# Side-chain replacements in a minibinder against a Rhodococcus PE domain protein

The target is a PE domain-containing protein from Rhodococcus, possibly represented here by a single domain. Its site is an extended helical surface that mixes aliphatic, aromatic and charged side chains.

Target sequence: MSSPEQSIQLDDDVAGAAAGELLGVATRVVEMKKRFVEAAEAFEADARLDGDVMPASKATVDFFKKAASEAGSNLVDSSDKLEQIGNAINGRIAEGQFEQAQTVSEVGAVDSGGTPR

The starting design, a 92-residue minibinder, meets this surface mainly through its second and third helices.

Starting sequence: MSEIEKKLKELFEILEKKGLSSYEESFKELMGVVEALDEIEEDIKRIKKLKIPKEMKKAIKEFEKDLKKTKKKEDRMAELLQEVVEERMKKK

In silico complex, binder last:
Amino acid sequence: MSSPEQSIQLDDDVAGAAAGELLGVATRVVEMKKRFVEAAEAFEADARLDGDVMPASKATVDFFKKAASEAGSNLVDSSDKLEQIGNAINGRIAEGQFEQAQTVSEVGAVDSGGTPR
Amino acid sequence: MSEIEKKLKELFEILEKKGLSSYEESFKELMGVVEALDEIEEDIKRIKKLKIPKEMKKAIKEFEKDLKKTKKKEDRMAELLQEVVEERMKKK
């Protein structure tokens, strides 16, 4: 039996704080992607200065480049979902629709132990 | 600091002392990746302490799966860098 608090129970301050943190995560993921790319570029440059790309160095360059590409695809895609949720929460706060969900559940009065309804 | 971060810093210091700084930028940038991922993990920990909606919990759980995969790539990058440097030291 699921609790109403799990589905909808946020006031605007908590919801806004959570949305802000999600948007911040999305921003940090973009920056992290850039750092993966920079690490791959730095290693490729260092390997070339080290006297060309040796067989082991070529495999490492290839792995670094692939890791940067995959980090961009997988983690950025997941962070876009977090960003969409953060934007949706902010939109609901601005439109007042978040309070409608709270009113339907009336769990504001029972969030911490009021009546069962 | 993670064990990988400590190991990378120790290897970097050894390379500096021996004048084998060919991969200095690689170490610096990889440390930057490690730090960026650690910051993201701390952000997620903070969000999980908040009372958040079910949809947000589900999205965070999916993000954590991808974050774990990304951390494994980070660890492998550190291992490969170490292997390349060790091979370089043997051949010099």

All structures here are computed, so every effect on binding is a prediction rather than a measurement. Each candidate is made from, and compared with, the best design so far, called the template.

## The binder's loops and neighboring helices

The first candidate is Y23F/K51Y. Binder Tyr23 lies against target Phe43, Asp46 and Ala47 and hydrogen-bonds to Asp50, while binder Lys51 grazes target Leu10 and Val14. The pair ranks far worse. Phenylalanine keeps most of the ring contacts but loses target Asp50, suggesting that the hydroxyl matters, although K51Y may contribute.

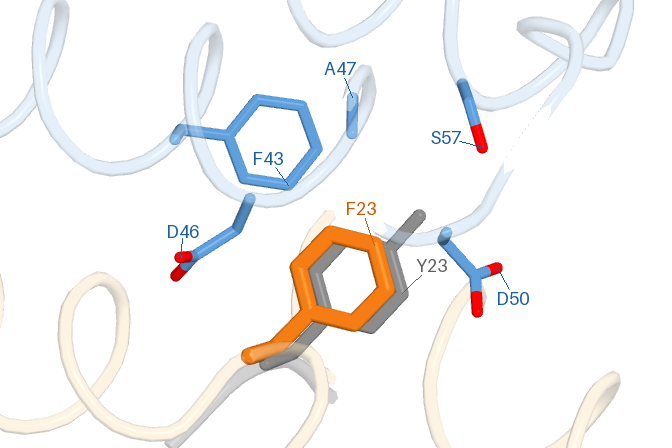
Y23F is shown with the old side chain gray, the new one orange, and target residues including Phe43 and Asp50 blue. Each close-up shows one of several predicted models, with close polar atoms joined by dashes; a bond that most other predictions lack is treated as absent in the text.

In L50I/M77I, the binder's loop residue Leu50 starts against target Ala17 and Ala18, and its third-helix Met77 against target Phe36, Phe63, Phe64 and Ala67. The ranking is about the same, and the template stays. The isoleucines give up target Ala17 and Ala67 but still reach the phenylalanines, which may suffice.

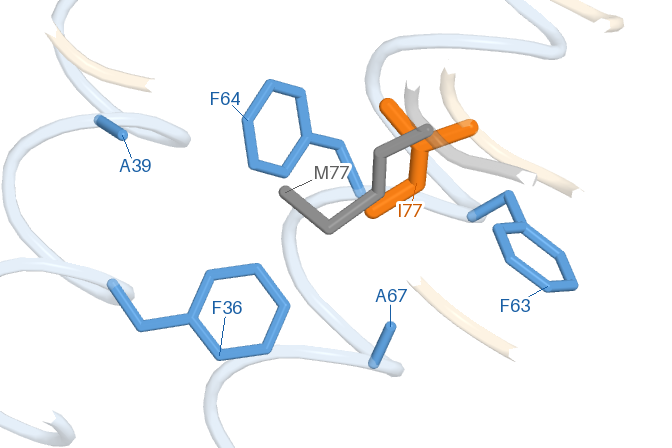
M77I appears beside target Phe36, Phe63, Phe64 and Ala67.

P53Q/F63L replaces a loop proline touching target Leu10 and a third-helix ring seated among target Val25, Val29, Leu75, Ser78, Ser79 and Leu82. This candidate ranks about level with the template and is set aside. Leucine retains only target Val29, while glutamine hydrogen-bonds to target Arg92. Either a smaller hydrophobic residue is adequate or the new bond offsets its cost.

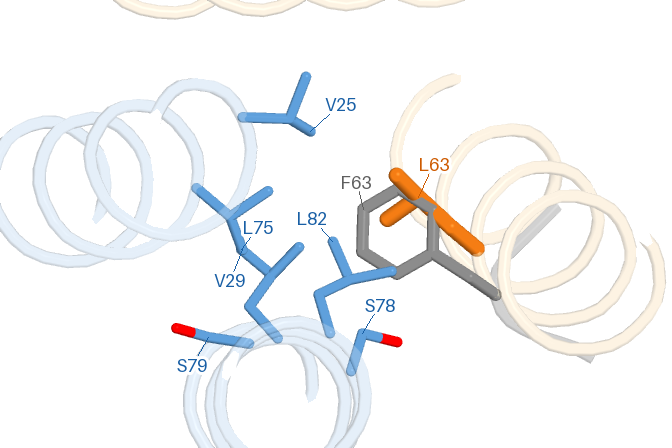
F63L is drawn among target Val25, Val29, Leu75 and Leu82.

E39D/P53E shortens a second-helix acid paired with target Arg28 and again replaces the proline beside target Leu10. It ranks better and becomes the template. Binder Asp39 preserves the existing salt bridge, and Glu53 adds one to target Arg92. The added charge pair is a plausible cause, though neither replacement is tested alone.

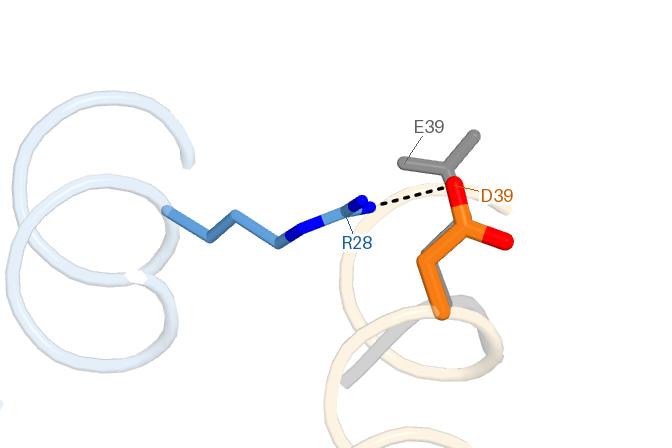
E39D is shown with target Arg28.

Next comes D43E/E62T. Binder Asp43, on the second helix, touches target Val25 and pairs with Arg28 but lies near the like-charged Glu21; binder Glu62 skims target Ser78 and Lys81. The ranking hardly moves, and neither replacement is kept. Binder Glu43 gains a hydrogen bond to the target Val25 backbone, perhaps offset by continued repulsion and loss of the bridge to target Arg92.

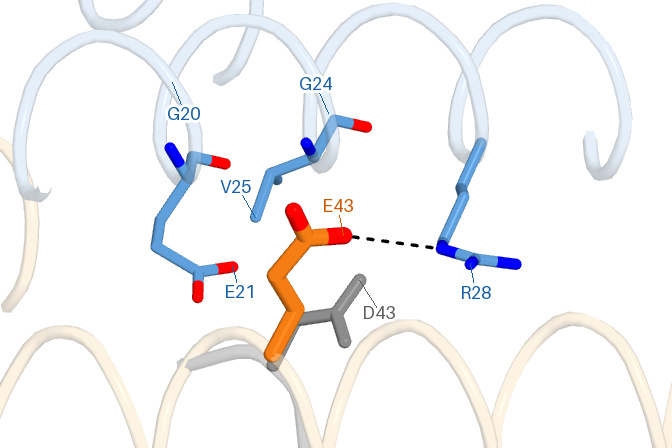
D43E appears with target Glu21, Gly24, Val25 and Arg28.

Y23L/E53R changes the loop residues that bond to target Asp50 and Arg92, respectively. It ranks far worse, and the binder cannot be placed reliably. Loss of the tyrosine's ring and hydroxyl could be responsible, as could bringing two arginines together.

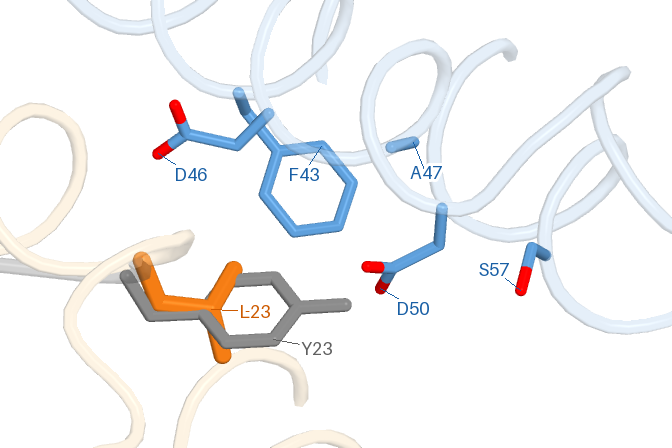
Y23L is drawn near target Phe43, Asp46, Ala47 and Asp50.

## The aliphatic patch and the interface margins

M56F/F63D alters binder Met56, which rests on target Ala18, Leu22, Ile85 and Ile89, and the binder ring lying between target Val29 and Leu75. The result ranks far worse and yields no dependable complex. Burying a carboxylate among aliphatic groups is probably costly, and the new phenylalanine may also crowd its neighbors.

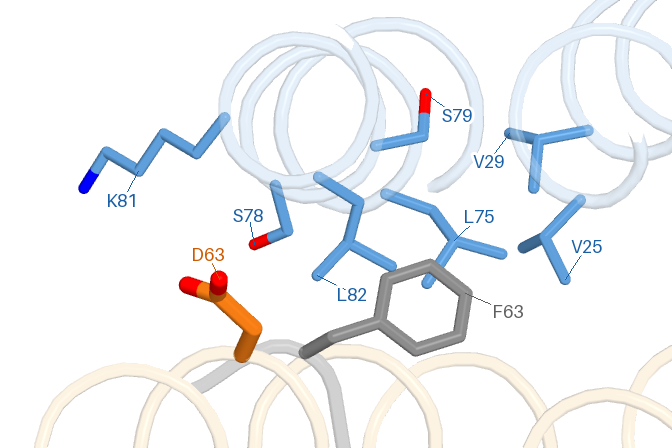
F63D is overlaid on the template's pose among target Val25, Val29, Leu75 and Leu82.

E25F/F63Y replaces binder Glu25, a second-helix contact of target Ala42, and adds a hydroxyl to the same ring in the aliphatic patch. This too ranks far worse, with its placement uncertain. The hydroxyl may lack room or a bonding partner, but its effect cannot be separated from that of E25F.

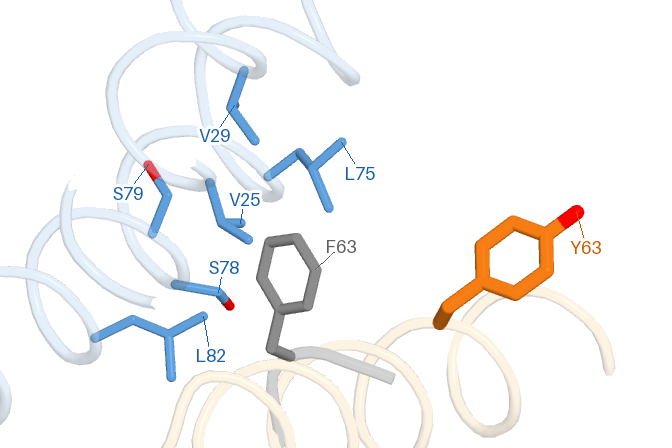
F63Y is superimposed on the template's pose near target Val29, Leu75, Ser78 and Ser79.

In S26L/K73L, binder Ser26 initially touches target Phe43 and hydrogen-bonds to Asp46, while binder Lys73 leans on target Phe63 and Ala67. The candidate ranks worse. Leu73 preserves the lysine's contacts, but Leu26 loses the hydrogen bonding, and binder Tyr23 loses its packing against target Phe43, Ala47 and Asp50. Bulk at the start of the second helix may disturb the adjacent loop.

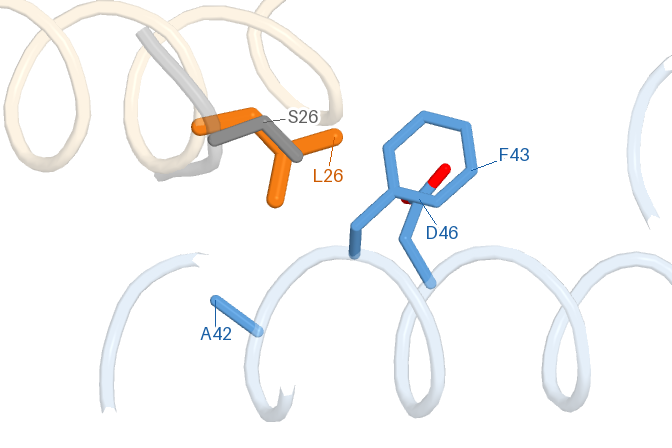
S26L is shown beside target Ala42, Phe43 and Asp46.

E62D/F63K changes adjacent binder residues, the first brushing target Ser78 and Lys81 and the second filling the aliphatic patch. It ranks far worse, and no trustworthy arrangement emerges. As with aspartate, the likely difficulty is a charge at binder position 63, in largely nonpolar surroundings.

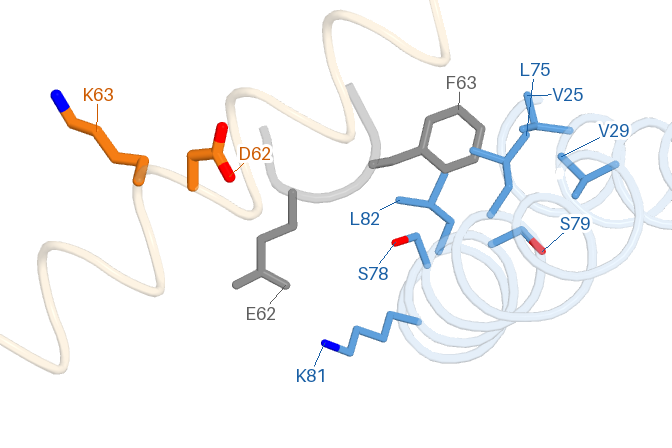
E62D/F63K is laid onto the template's pose with target Val29, Leu75, Ser78 and Lys81.

I47Y/K51R involves binder Ile47, on the second helix against target Glu21 and Leu22, and the loop lysine that lightly meets target Val14. The pair ranks far worse. No reliable contacts are available to explain this, although tyrosine may be too large for the isoleucine's place.

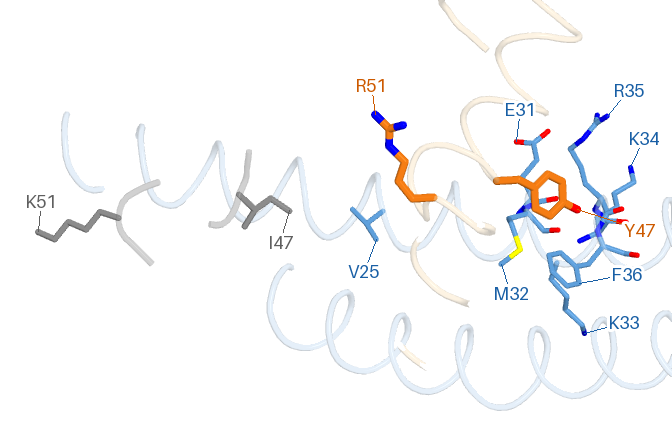
I47Y/K51R is overlaid on the template's pose, with target residues including Val25, Met32, Arg35 and Phe36.

A36M/F63Y enlarges binder Ala36, which faces target Met32 from the second helix, and again puts tyrosine in the aliphatic patch. The ranking is far worse and the binding geometry unresolved. A second poor result with F63Y casts suspicion on the hydroxyl, though methionine could also clash.

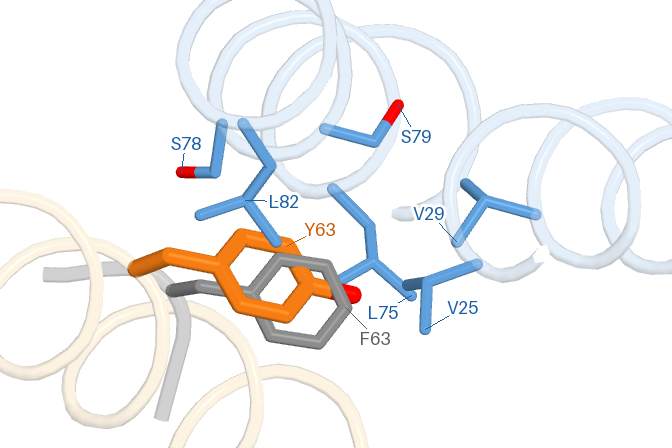
F63Y is drawn on the template's pose beside target Val25, Val29, Leu75 and Leu82.

## The third helix and the target's phenylalanine cluster

D66N/M77T replaces binder Asp66, hydrogen-bonded to target Ser78, and the methionine spanning target Phe36, Phe63, Phe64 and Ala67. It ranks about the same and is not adopted. Asparagine keeps the hydrogen bond and touches target Asn74 and Leu75. Threonine reaches only target Phe64, but binder Leu30 now meets that ring too, possibly compensating.

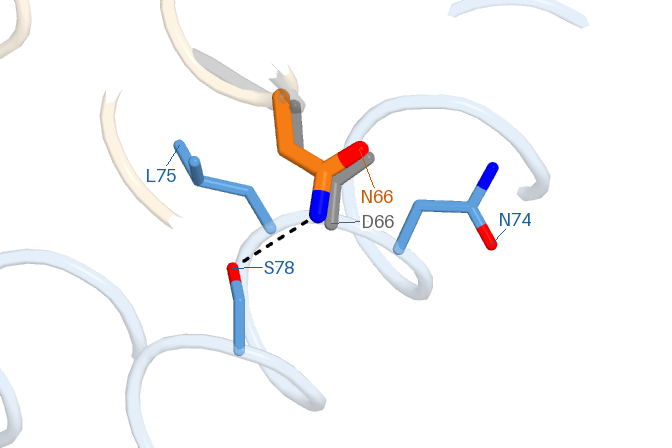
D66N appears with target Asn74, Leu75 and Ser78.

I60E/E74W alters two third-helix residues in only glancing contact with the target, Ile60 at target Leu82 and Glu74 at target Phe36. This candidate ranks far worse, without a credible docked structure. Such light contacts do not explain the drop; the replacements might instead disturb the binder's own fold.

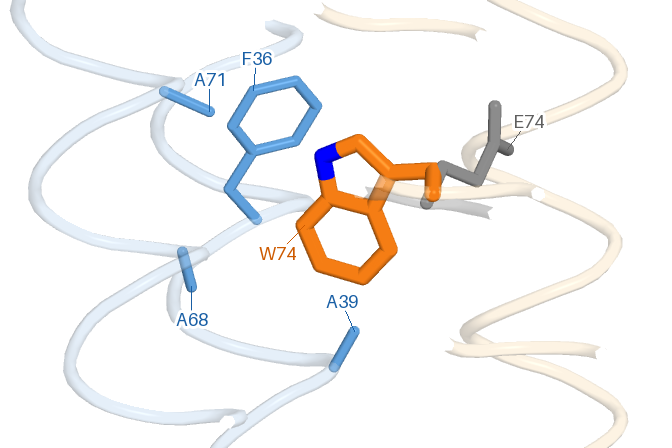
E74W is shown near target Phe36, Ala39, Ala68 and Ala71.

D66N/M77N returns to the aspartate bonded to target Ser78 and the methionine in the phenylalanine cluster. It ranks worse than the template. Binder Asn66 behaves as before, and Asn77 touches target Phe63 and Phe64. Only position 77 distinguishes this candidate from D66N/M77T, so the amide appears less suited to these rings than threonine, which offers a methyl group.

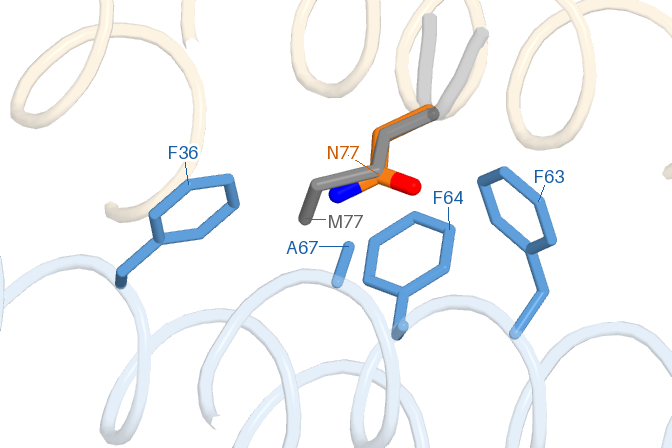
M77N is drawn among target Phe36, Phe63, Phe64 and Ala67.

## The second helix and its charged neighbors

D43R/D66N reverses the charge of binder Asp43, which sits by target Glu21, Val25 and Arg28, and neutralizes the aspartate bonded to target Ser78. The candidate ranks far better and becomes the template. Binder Arg43 forms a salt bridge with target Glu21 and lies along Gly24 and Val25, while binder Asn66 keeps its hydrogen bond. Turning repulsion into attraction is the likeliest explanation, since D66N brings no gain in its other pairings, but D43R is never tested alone.

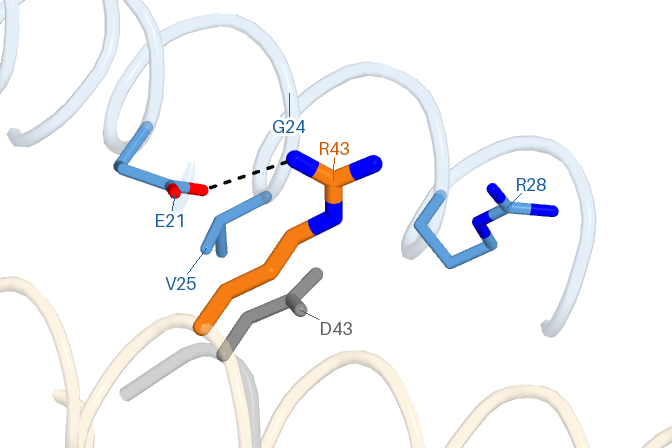
D43R is shown with target Glu21, Gly24, Val25 and Arg28.

In A36D/E55S, binder Ala36 begins against target Arg28 and Met32, and third-helix Glu55 just reaches target Ile85. The pair ranks worse. Binder Asp36 gains salt bridges to target Arg28 and Arg35, but Ser55 has no lasting contact, and binder Tyr23 and Ser26 lose some hydrogen bonding. The bridges may not repay the cost of stripping water from an acid beside target Met32.

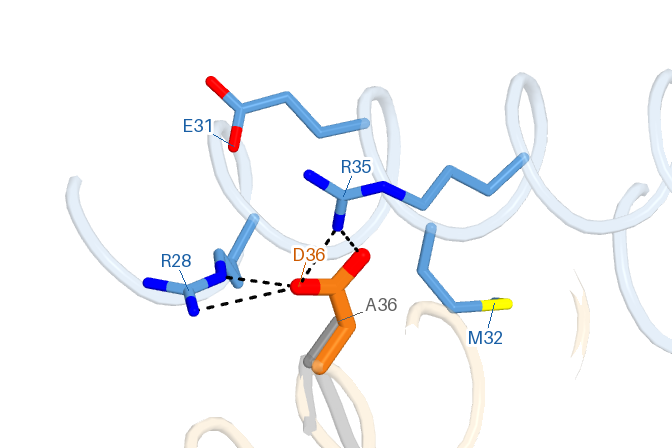
A36D appears beside target Arg28, Glu31, Met32 and Arg35.

Y23E/V33R replaces the tyrosine at target Phe43 and Asp50, together with binder Val33, which contacts target Met32, Arg35 and Phe36. It ranks far worse. Glutamate makes no stable contact, and arginine loses target Met32. Both plausibly suffer from like charges nearby, the former from target Asp46 and Asp50 and the latter from target Arg35.

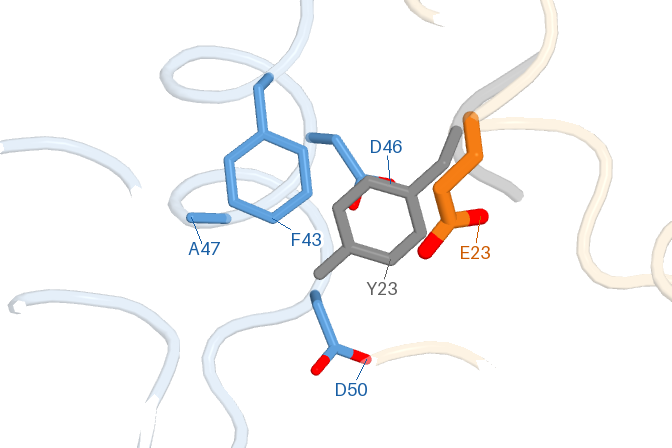
Y23E is drawn with target Phe43, Asp46, Ala47 and Asp50.

## The interface as a whole

The best design carries E39D/D43R/P53E/D66N. It ranks far better than the starting design, and its interface is predicted with confidence.

Final sequence: MSEIEKKLKELFEILEKKGLSSYEESFKELMGVVEALDDIEERIKRIKKLKIEKEMKKAIKEFEKNLKKTKKKEDRMAELLQEVVEERMKKK

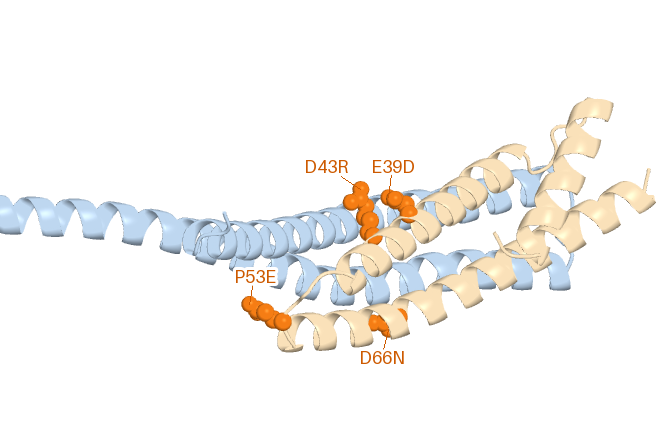
The final complex shows the target in pale blue and the binder in pale orange, with side chains that differ from the start as orange spheres.

The predictions favor a hydrophobic binding face bordered by complementary charges. On the binder, this means arginine at position 43 facing target Glu21, and acids at 39 and 53 facing target Arg28 and Arg92. Either aspartate or asparagine at 66 can bond to target Ser78. Tyrosine is preferred at 23, where it reaches both target Phe43 and Asp50, with a small polar residue nearby at 26. Binder position 63 suits phenylalanine and appears to tolerate leucine, while 77 accommodates methionine, isoleucine or threonine.

The predictions disfavor charge or tyrosine at binder position 63 and asparagine at 77. With less certainty, because the replacements come in pairs, they also argue against added bulk at 26, 36, 47 and 56, and against charge at 33, 36 and 60, even where new salt bridges form.